# A helical minibinder against segregation and condensation protein B

A phenylalanine at the end of a target helix, surrounded by side chains from two binder helices, was the landmark of this site on segregation and condensation protein B from Lactobacillaceae. All structures and outcomes here were computed from models of the interface, not measured.

Target sequence: MNHLAEIESLLYVAGDEGITLQHIARLIMLDEAAVRQLLTKLAKRYQEDEQSGLNLIQAADCYKLVTKKAYAGLLKAYFDGPVSTSISQAALEVLAIIVYRQPLTRIEIDEVRGVQSSGAIQTLLARQLIVEKGRKDAPGRPILYGTSDYFLDYFGLGSLKELPELEQMTLTDDTAESDNDSADLYYRQFEQTLNETGPETAPKGEQ

Starting binder: DRRRRKRIRAYALRFLHAAVERYERTGRVEGARRIARIALESLDADTDPDEDERRQGAVLRRRYEPVVAQ

Predicted complex (target, then binder):
């Protein structure tokens, strides 16, 4: 009989996307009125407990755990520290998709990647490299993601226009029969760039 | 699927390269080192690269290891 603990566990696992009242009710087999009362009680407990770093919020139809605003500076320090300056390969892939396809939902990101992206999205949100841009008008009202202003600063870009163009490569598989040559073209262009900007490369256009 | 991710990774590395070059062009050595380290760590995390990925990895290591060492 630990319905508060069950709800808390579901909120933890659901992460930033949150979980709907209806979904909680189905999982713990209570009616929605009872679940709403328990969510209200849990939210009040977090809000009133100064020893907790968490709050429970409702965003549209979803409930989720967030960190209290008072600790934003501490969490920024954690993610900006030397140990956490790395970005996993999964997070880099997700970031690349968002950069060129924003705004899009987690499911749309998963479709492009072919694998689950929830962890990578959480990392990028915590690093403030991406932000919620709103919600899609579709069943479930899923979150739309896009790059933040901090993304430009983090990568030293003046604007999104400074990113490499995507015209020779699609991120959808339907035109992947345009060949693996697209990836090879990026590798060869990359090698040419390195050879032209290396120490031995003669200055261009100065002769 | 693997082909799709290969293209995404290649694209991600290209935009990381653009960031390193911008940091170097503006004299912001700390930013260049940070982004170069991200690229090198991503390469180290890939335990089963194909031939193209191995070739790009060799090029990137030659390009970025000196940047991180500075």

The binder's first helix ran from target Val112 past Leu92 and Glu93 to that phenylalanine, Phe155. Its second helix lay beside target Tyr154, and its third faced target Tyr187, Phe190 and Leu194. Below, positions up to 70 belong to the binder and higher ones to the target. Each mutant was made from, and compared with, the incumbent, the best design at that point.

## Helices 1 and 2 around target Glu93 and Phe155

Binding-wise, the R14L/R22Y mutant was predicted to be impaired. On helix 1, Leu14 touched target Leu166 and Phe190 but lacked the arginine's hydrogen bond to Gln189. Tyr22 stayed against target Gly156 and Leu157, without the backbone hydrogen bond or the salt bridge to Glu162. Those polar losses may have been the cost, though neither edit was isolated.

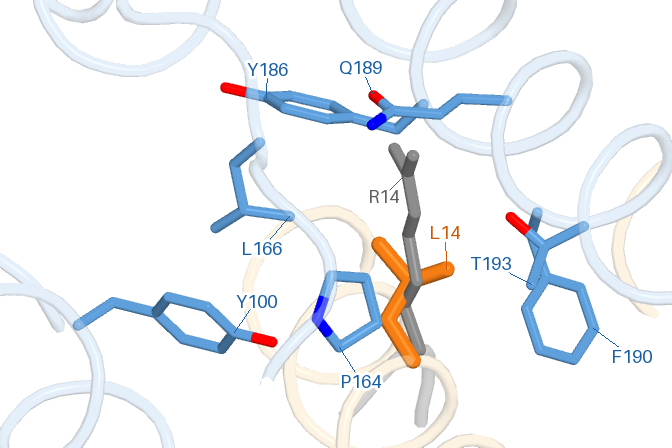
R14L near target Pro164, Leu166, Gln189 and Phe190, with the old side chain gray, the new one orange and target residues blue. Throughout, dashed lines are the polar contacts of just the one model drawn; the text counts only contacts that most of the models share.

The S42Y edit improved predicted affinity for the target and was carried forward. Ser42, on helix 2, had scarcely reached target Gln89 and Leu92. Tyrosine rested against both and against Glu93, to which it also hydrogen-bonded. Filling this space with a ring and a polar tip apparently outweighed the salt bridges lost by binder Arg4 and Arg5.

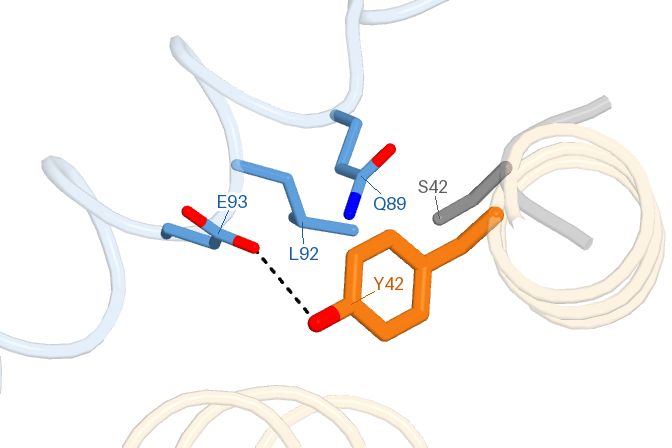
S42Y with target Gln89, Leu92 and Glu93.

Relative to the incumbent, R34E greatly weakened the modelled association. Arg34, on helix 2, had hydrogen-bonded to the backbone of target Tyr154. Glutamate still bonded to that residue, but no longer to its backbone, and binder Ile38 lost contact with it. The end of a helix exposes carbonyl oxygens, which probably made this a poor place for a negative charge.

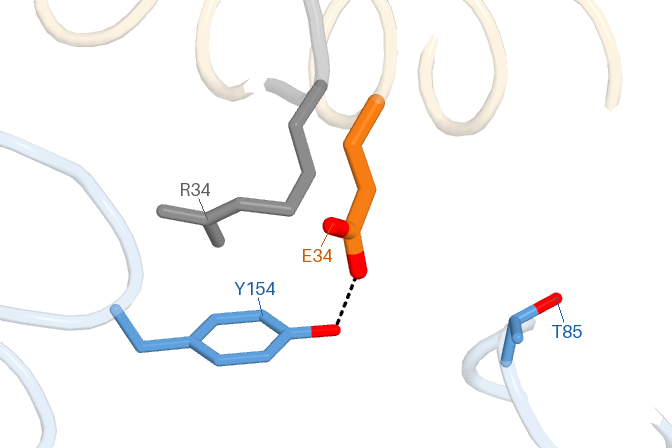
R34E with target Thr85 and Tyr154.

Once Y23R was made, the predicted interaction was severely undermined. Tyr23, on helix 1, had lain against target Phe155 and Gly156 while hydrogen-bonding to the backbone of Asp153, Tyr154 and Gly156. Arginine made very similar contacts, so these did not explain the size of the loss. A flexible chain may have been a poor substitute for a rigid ring.

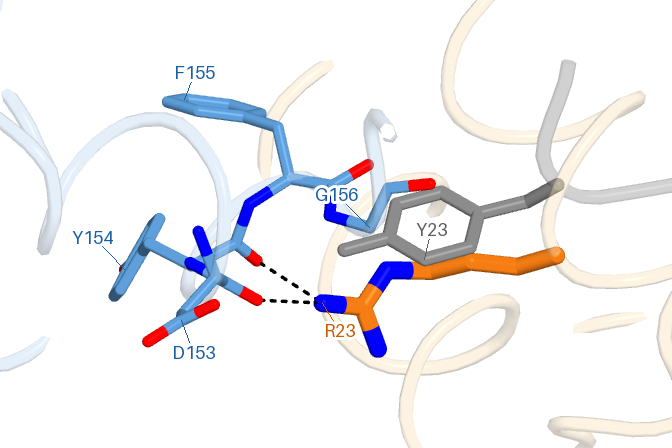
Y23R beside target Asp153, Tyr154, Phe155 and Gly156.

Introducing Y11E and A19S gave tighter computed binding, and this mutant became the incumbent. On helix 1, Tyr11 had only grazed target Ala96 and Arg101, whereas Glu11 formed a salt bridge with Arg101 and leaned on Tyr100 and Leu166. Ser19 kept alanine's contact with target Phe155 and added a hydrogen bond to its backbone. Either new polar pairing, or both, could have supplied the gain.

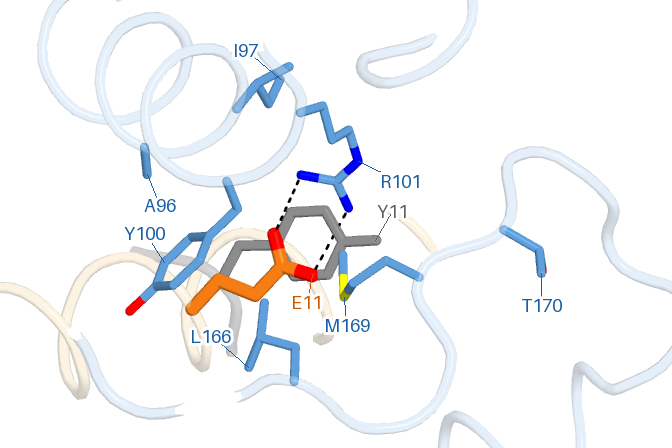
Y11E with target Ala96, Tyr100, Arg101 and Leu166.

## Target Phe190, Leu194 and the Tyr154 helix end

In predicted binding, the R14Q mutant was essentially unchanged, so the incumbent stayed. Arg14 had touched target Pro164, Leu166 and Tyr186 and hydrogen-bonded to the Glu165 backbone. Glutamine kept Pro164 and picked up Phe190, while binder Leu13 and His17 gained contacts along the same target helix, perhaps in compensation.

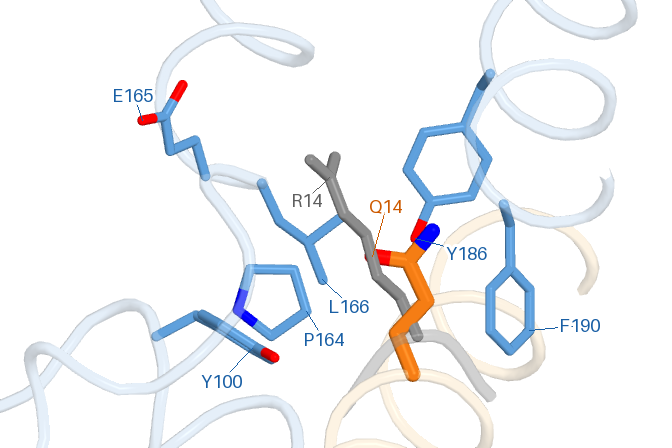
R14Q among target Pro164, Glu165, Tyr186 and Phe190.

The R14Y edit left expected affinity about where it was and was not kept. The ring lay against target Pro164, Leu166 and Phe190, without arginine's bond to the Glu165 backbone. With charged, neutral polar and aromatic side chains faring alike, position 14 did not appear to depend on that bond.

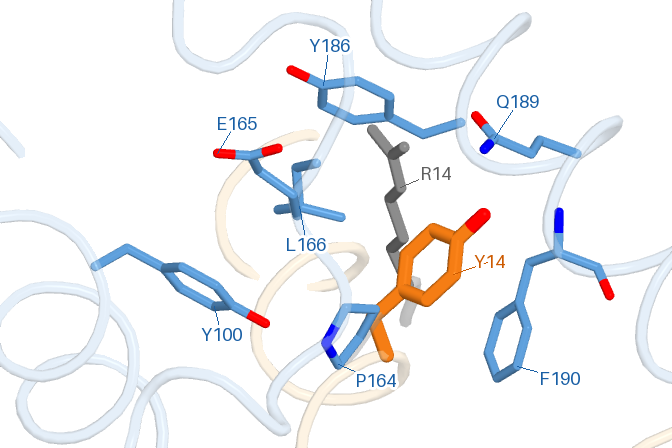
R14Y among target Pro164, Leu166 and Phe190.

Compared with the incumbent, I35K weakened the computed association by a wide margin. Ile35, on helix 2, had nestled against target Tyr154 and Phe155. Lysine touched both and hydrogen-bonded to the Tyr154 backbone, but binder Arg34 lost its own bond there. Placing a charge between aromatic rings and a neighbouring arginine was probably costly.

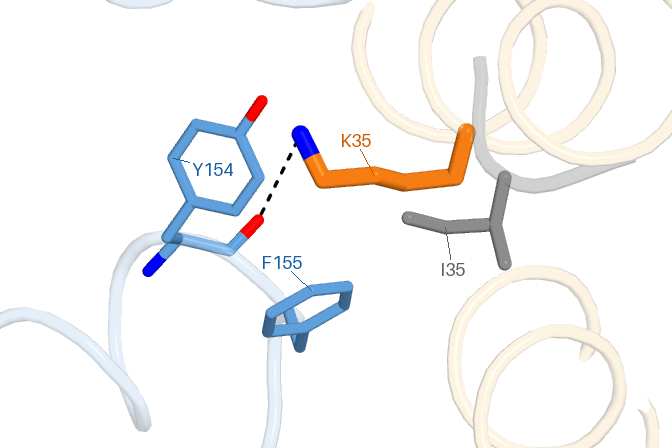
I35K against target Tyr154 and Phe155.

With V59S in place, the modelled interaction was preserved, and the incumbent stood. Val59, on helix 3, had touched target Leu194, while serine found no lasting partner. Binder His17 took up contact with Leu194, and Lys6 gained a salt bridge to target Asp184, suggesting that the valine's contribution was small or easily replaced.

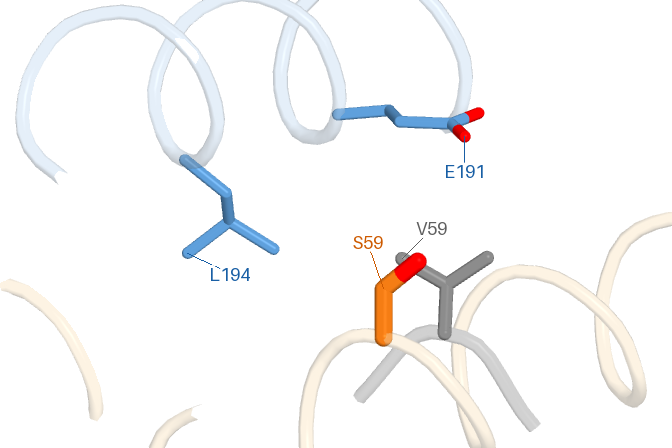
V59S near target Glu191 and Leu194.

Introducing H17L and R63Y led to looser predicted binding. Leu17, on helix 1, met target Phe190 as histidine had. On helix 3, Tyr63 replaced an arginine that had no stable contact, reaching target Leu194, Pro199 and Ala202 and hydrogen-bonding to Asn195. However, the binder shifted, and its Tyr42 no longer rested on target Glu93. The added contacts may have come at the expense of fit elsewhere.

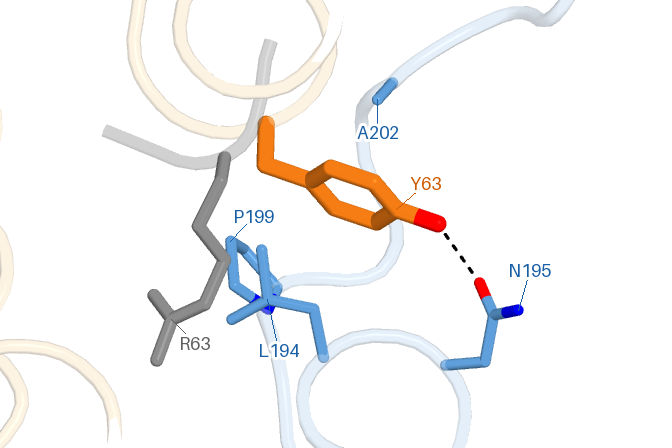
R63Y with target Leu194, Asn195, Pro199 and Ala202.

Binding-wise, the Y23F mutant was computed to be about the same, and tyrosine was retained. Phenylalanine gave up the hydrogen bonds to the target backbone yet sat against Tyr154, Phe155 and Gly156. Set beside Y23R, which had such bonds but no ring, this implied that the ring mattered more than the hydroxyl.

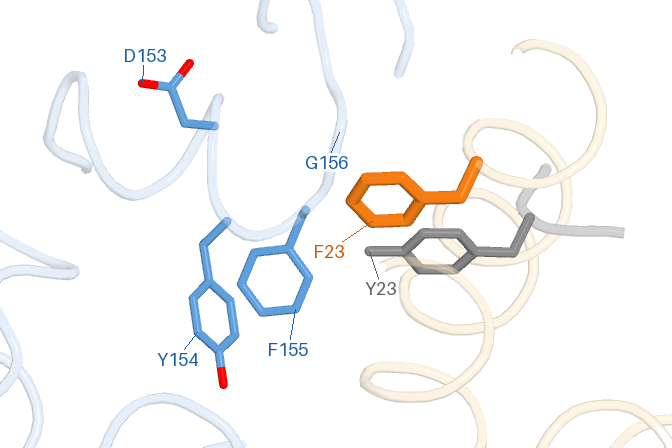
Y23F beside target Asp153, Tyr154, Phe155 and Gly156.

The Y23I/R63Q pair sharply weakened predicted affinity. Ile23 still touched target Phe155 and Gly156, but the backbone hydrogen bonds disappeared and the binder settled differently. Position 63 had no persistent contact before or after. Suspicion therefore fell on replacing the flat ring with a shorter, branched side chain, although the paired edits left that unproven.

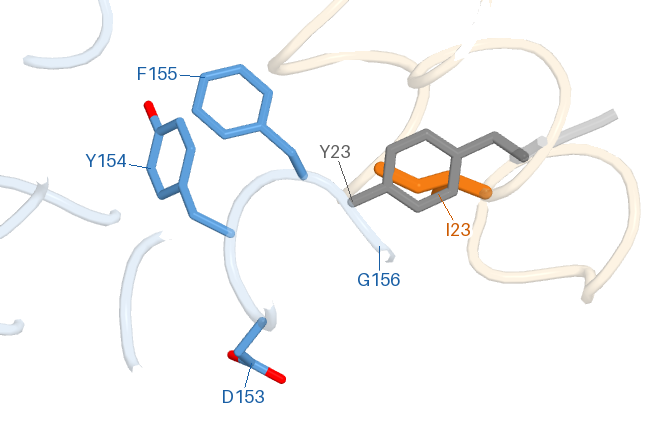
Y23I beside the target stretch from Asp153 to Gly156.

## Target Tyr187, the Leu95 pocket and their flanks

Relative to the incumbent, R9W with Q56R weakened the modelled association. Arg9, on helix 1, had lacked a regular partner, and tryptophan reached target Tyr187. On helix 3, Arg56 touched that same tyrosine, as glutamine had. Meanwhile, binder Arg4 lost its packing against target Val112 and Arg113. Extra bulk around Tyr187 may have disturbed the start of helix 1.

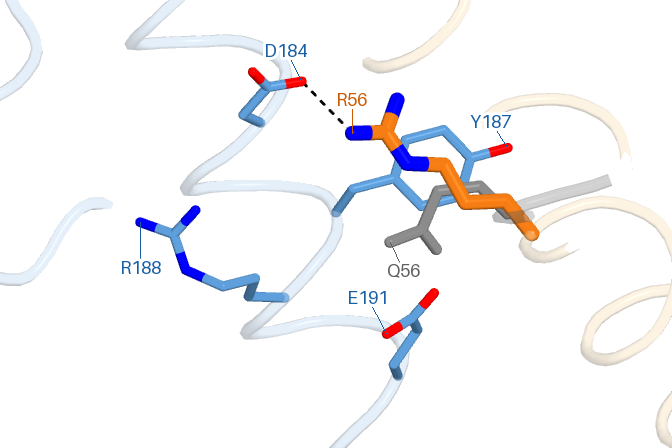
Q56R with target Asp184, Tyr187, Arg188 and Glu191.

Once R4E and A10L were made, the predicted interaction remained much as in the incumbent, and neither was kept. Early in helix 1, Glu4 held on to target Val112 and traded contacts with Arg113 and Gly114 for a salt bridge to Arg101. Leu10 reached target Tyr186 and Tyr187, where alanine had only brushed the former. Gains and losses seemed to cancel.

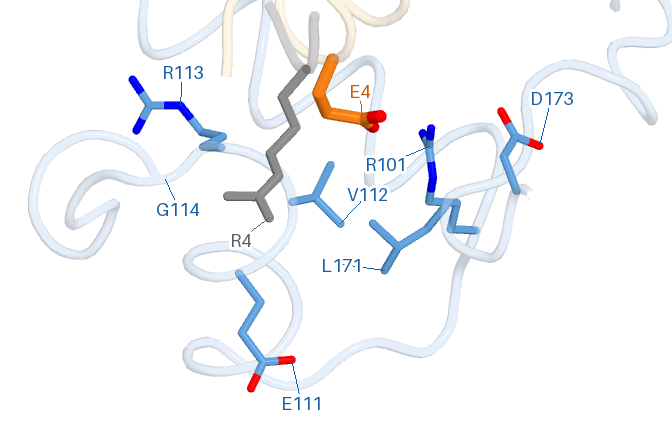
R4E with target Arg101, Val112, Arg113 and Gly114.

Introducing F15L produced tighter modelled binding and a new incumbent. Phe15, midway along helix 1, had occupied a pocket formed by target Leu95, Tyr100, Phe151, Phe155 and Leu163. Leucine retained only Leu95, Phe151 and Phe155, so its own contacts did not explain the gain. The smaller hydrophobic side chain may have let the helix seat more comfortably, consistent with new contacts from binder Arg3, His17 and Arg22.

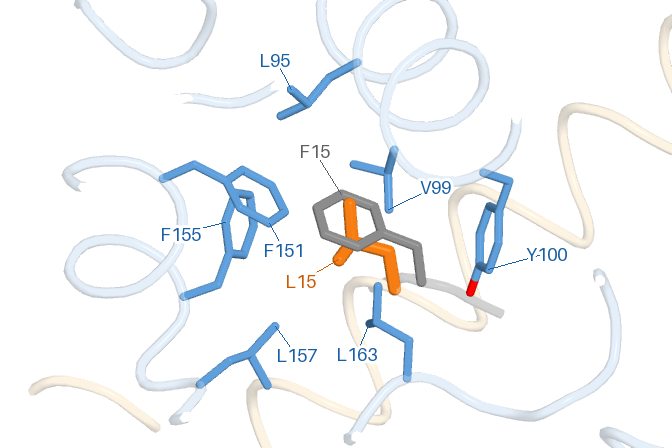
F15L among target Leu95, Tyr100, Phe151, Phe155 and Leu163.

In computed binding, the E21D/I38S mutant was impaired. Position 21, on helix 1, hardly met the target with either acid. On helix 2, Ile38 had leaned on target Tyr154, whereas serine merely skimmed Ser86, and the binder moved on the target. Lost hydrophobic support for Tyr154 was the likelier cause, though the edits were not separated.

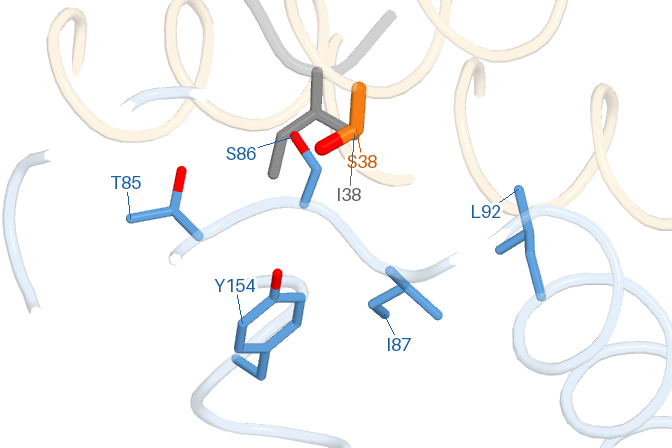
I38S with target Ser86, Ile87, Leu92 and Tyr154.

The K6L/R22K pair left predicted affinity roughly as it was and was not carried forward. On helix 1, Leu6 kept lysine's contacts with target Ala183 and Tyr187 but lost the salt bridge to Asp184. Lys22 preserved arginine's contact with target Leu157 and its salt bridge to Glu162. Either basic residue appeared to serve at 22, and the charge at 6 seemed dispensable.

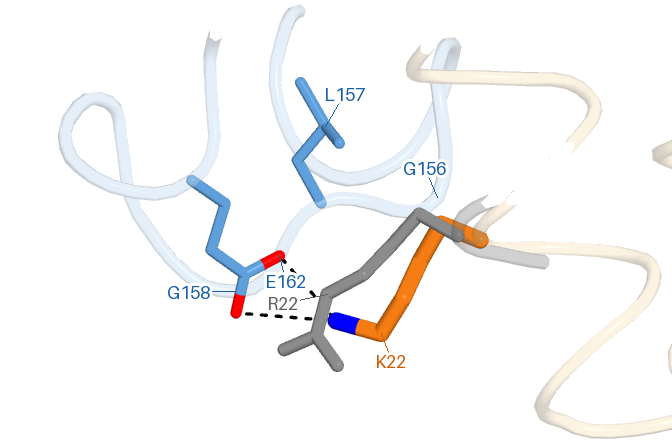
R22K beside target Gly156, Leu157, Gly158 and Glu162.

Against the incumbent, Y42I weakened the expected association. Isoleucine still touched target Gln89 and Leu92, but lost both the packing and the hydrogen bond that tyrosine had made with Glu93. Serine had also fallen short of that glutamate, so the position seemed to reward length combined with a hydrogen-bond donor.

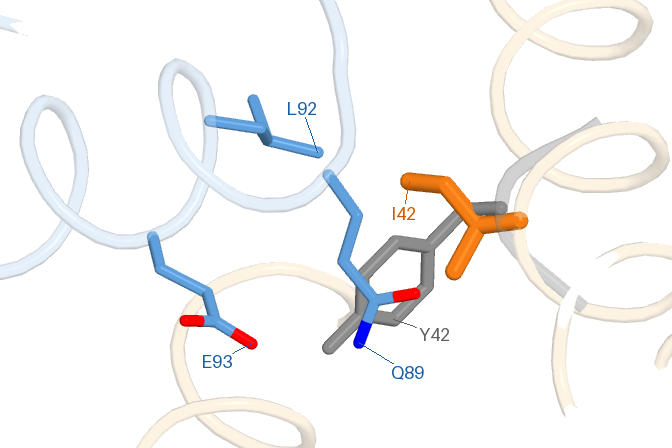
Y42I with target Gln89, Leu92 and Glu93.

## The whole interface

The best design carried Y11E, F15L, A19S and S42Y. It was predicted to bind far better than the start, and its interface was modelled with confidence.

Final binder: DRRRRKRIRAEALRLLHASVERYERTGRVEGARRIARIALEYLDADTDPDEDERRQGAVLRRRYEPVVAQ

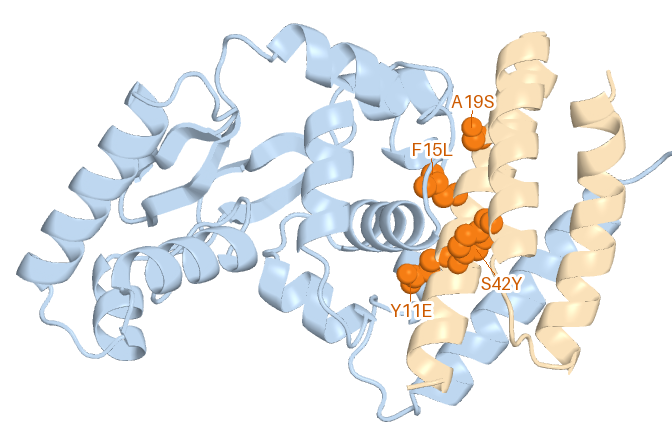
The final complex, with the target pale blue, the binder pale orange and side chains that differ from the start as orange spheres.

The predictions favored a binder that closely enclosed the helix end at target Tyr154 and Phe155. That meant an aromatic ring at binder position 23, arginine at 34 facing the backbone, hydrophobic isoleucine at 35 and probably 38, and leucine in preference to phenylalanine at 15. Beyond this core, they favored tyrosine at 42, spanning target Leu92 and Glu93. Glutamate at 11, facing target Arg101, and serine at 19, facing the Phe155 backbone, were favored as a pair. A positive charge at 22 probably suited target Glu162.

Binder positions 4, 6, 10, 14 and 59 tolerated quite different side chains. The changes to avoid, according to the models, were an acid at 34, a lysine at 35, loss of the ring at 23 and a shorter side chain at 42. Mutants that added large aromatics toward target Tyr187 or Leu194 also fared worse despite their new contacts, which suggested that fit across the site counted for more than extra contact at its edge.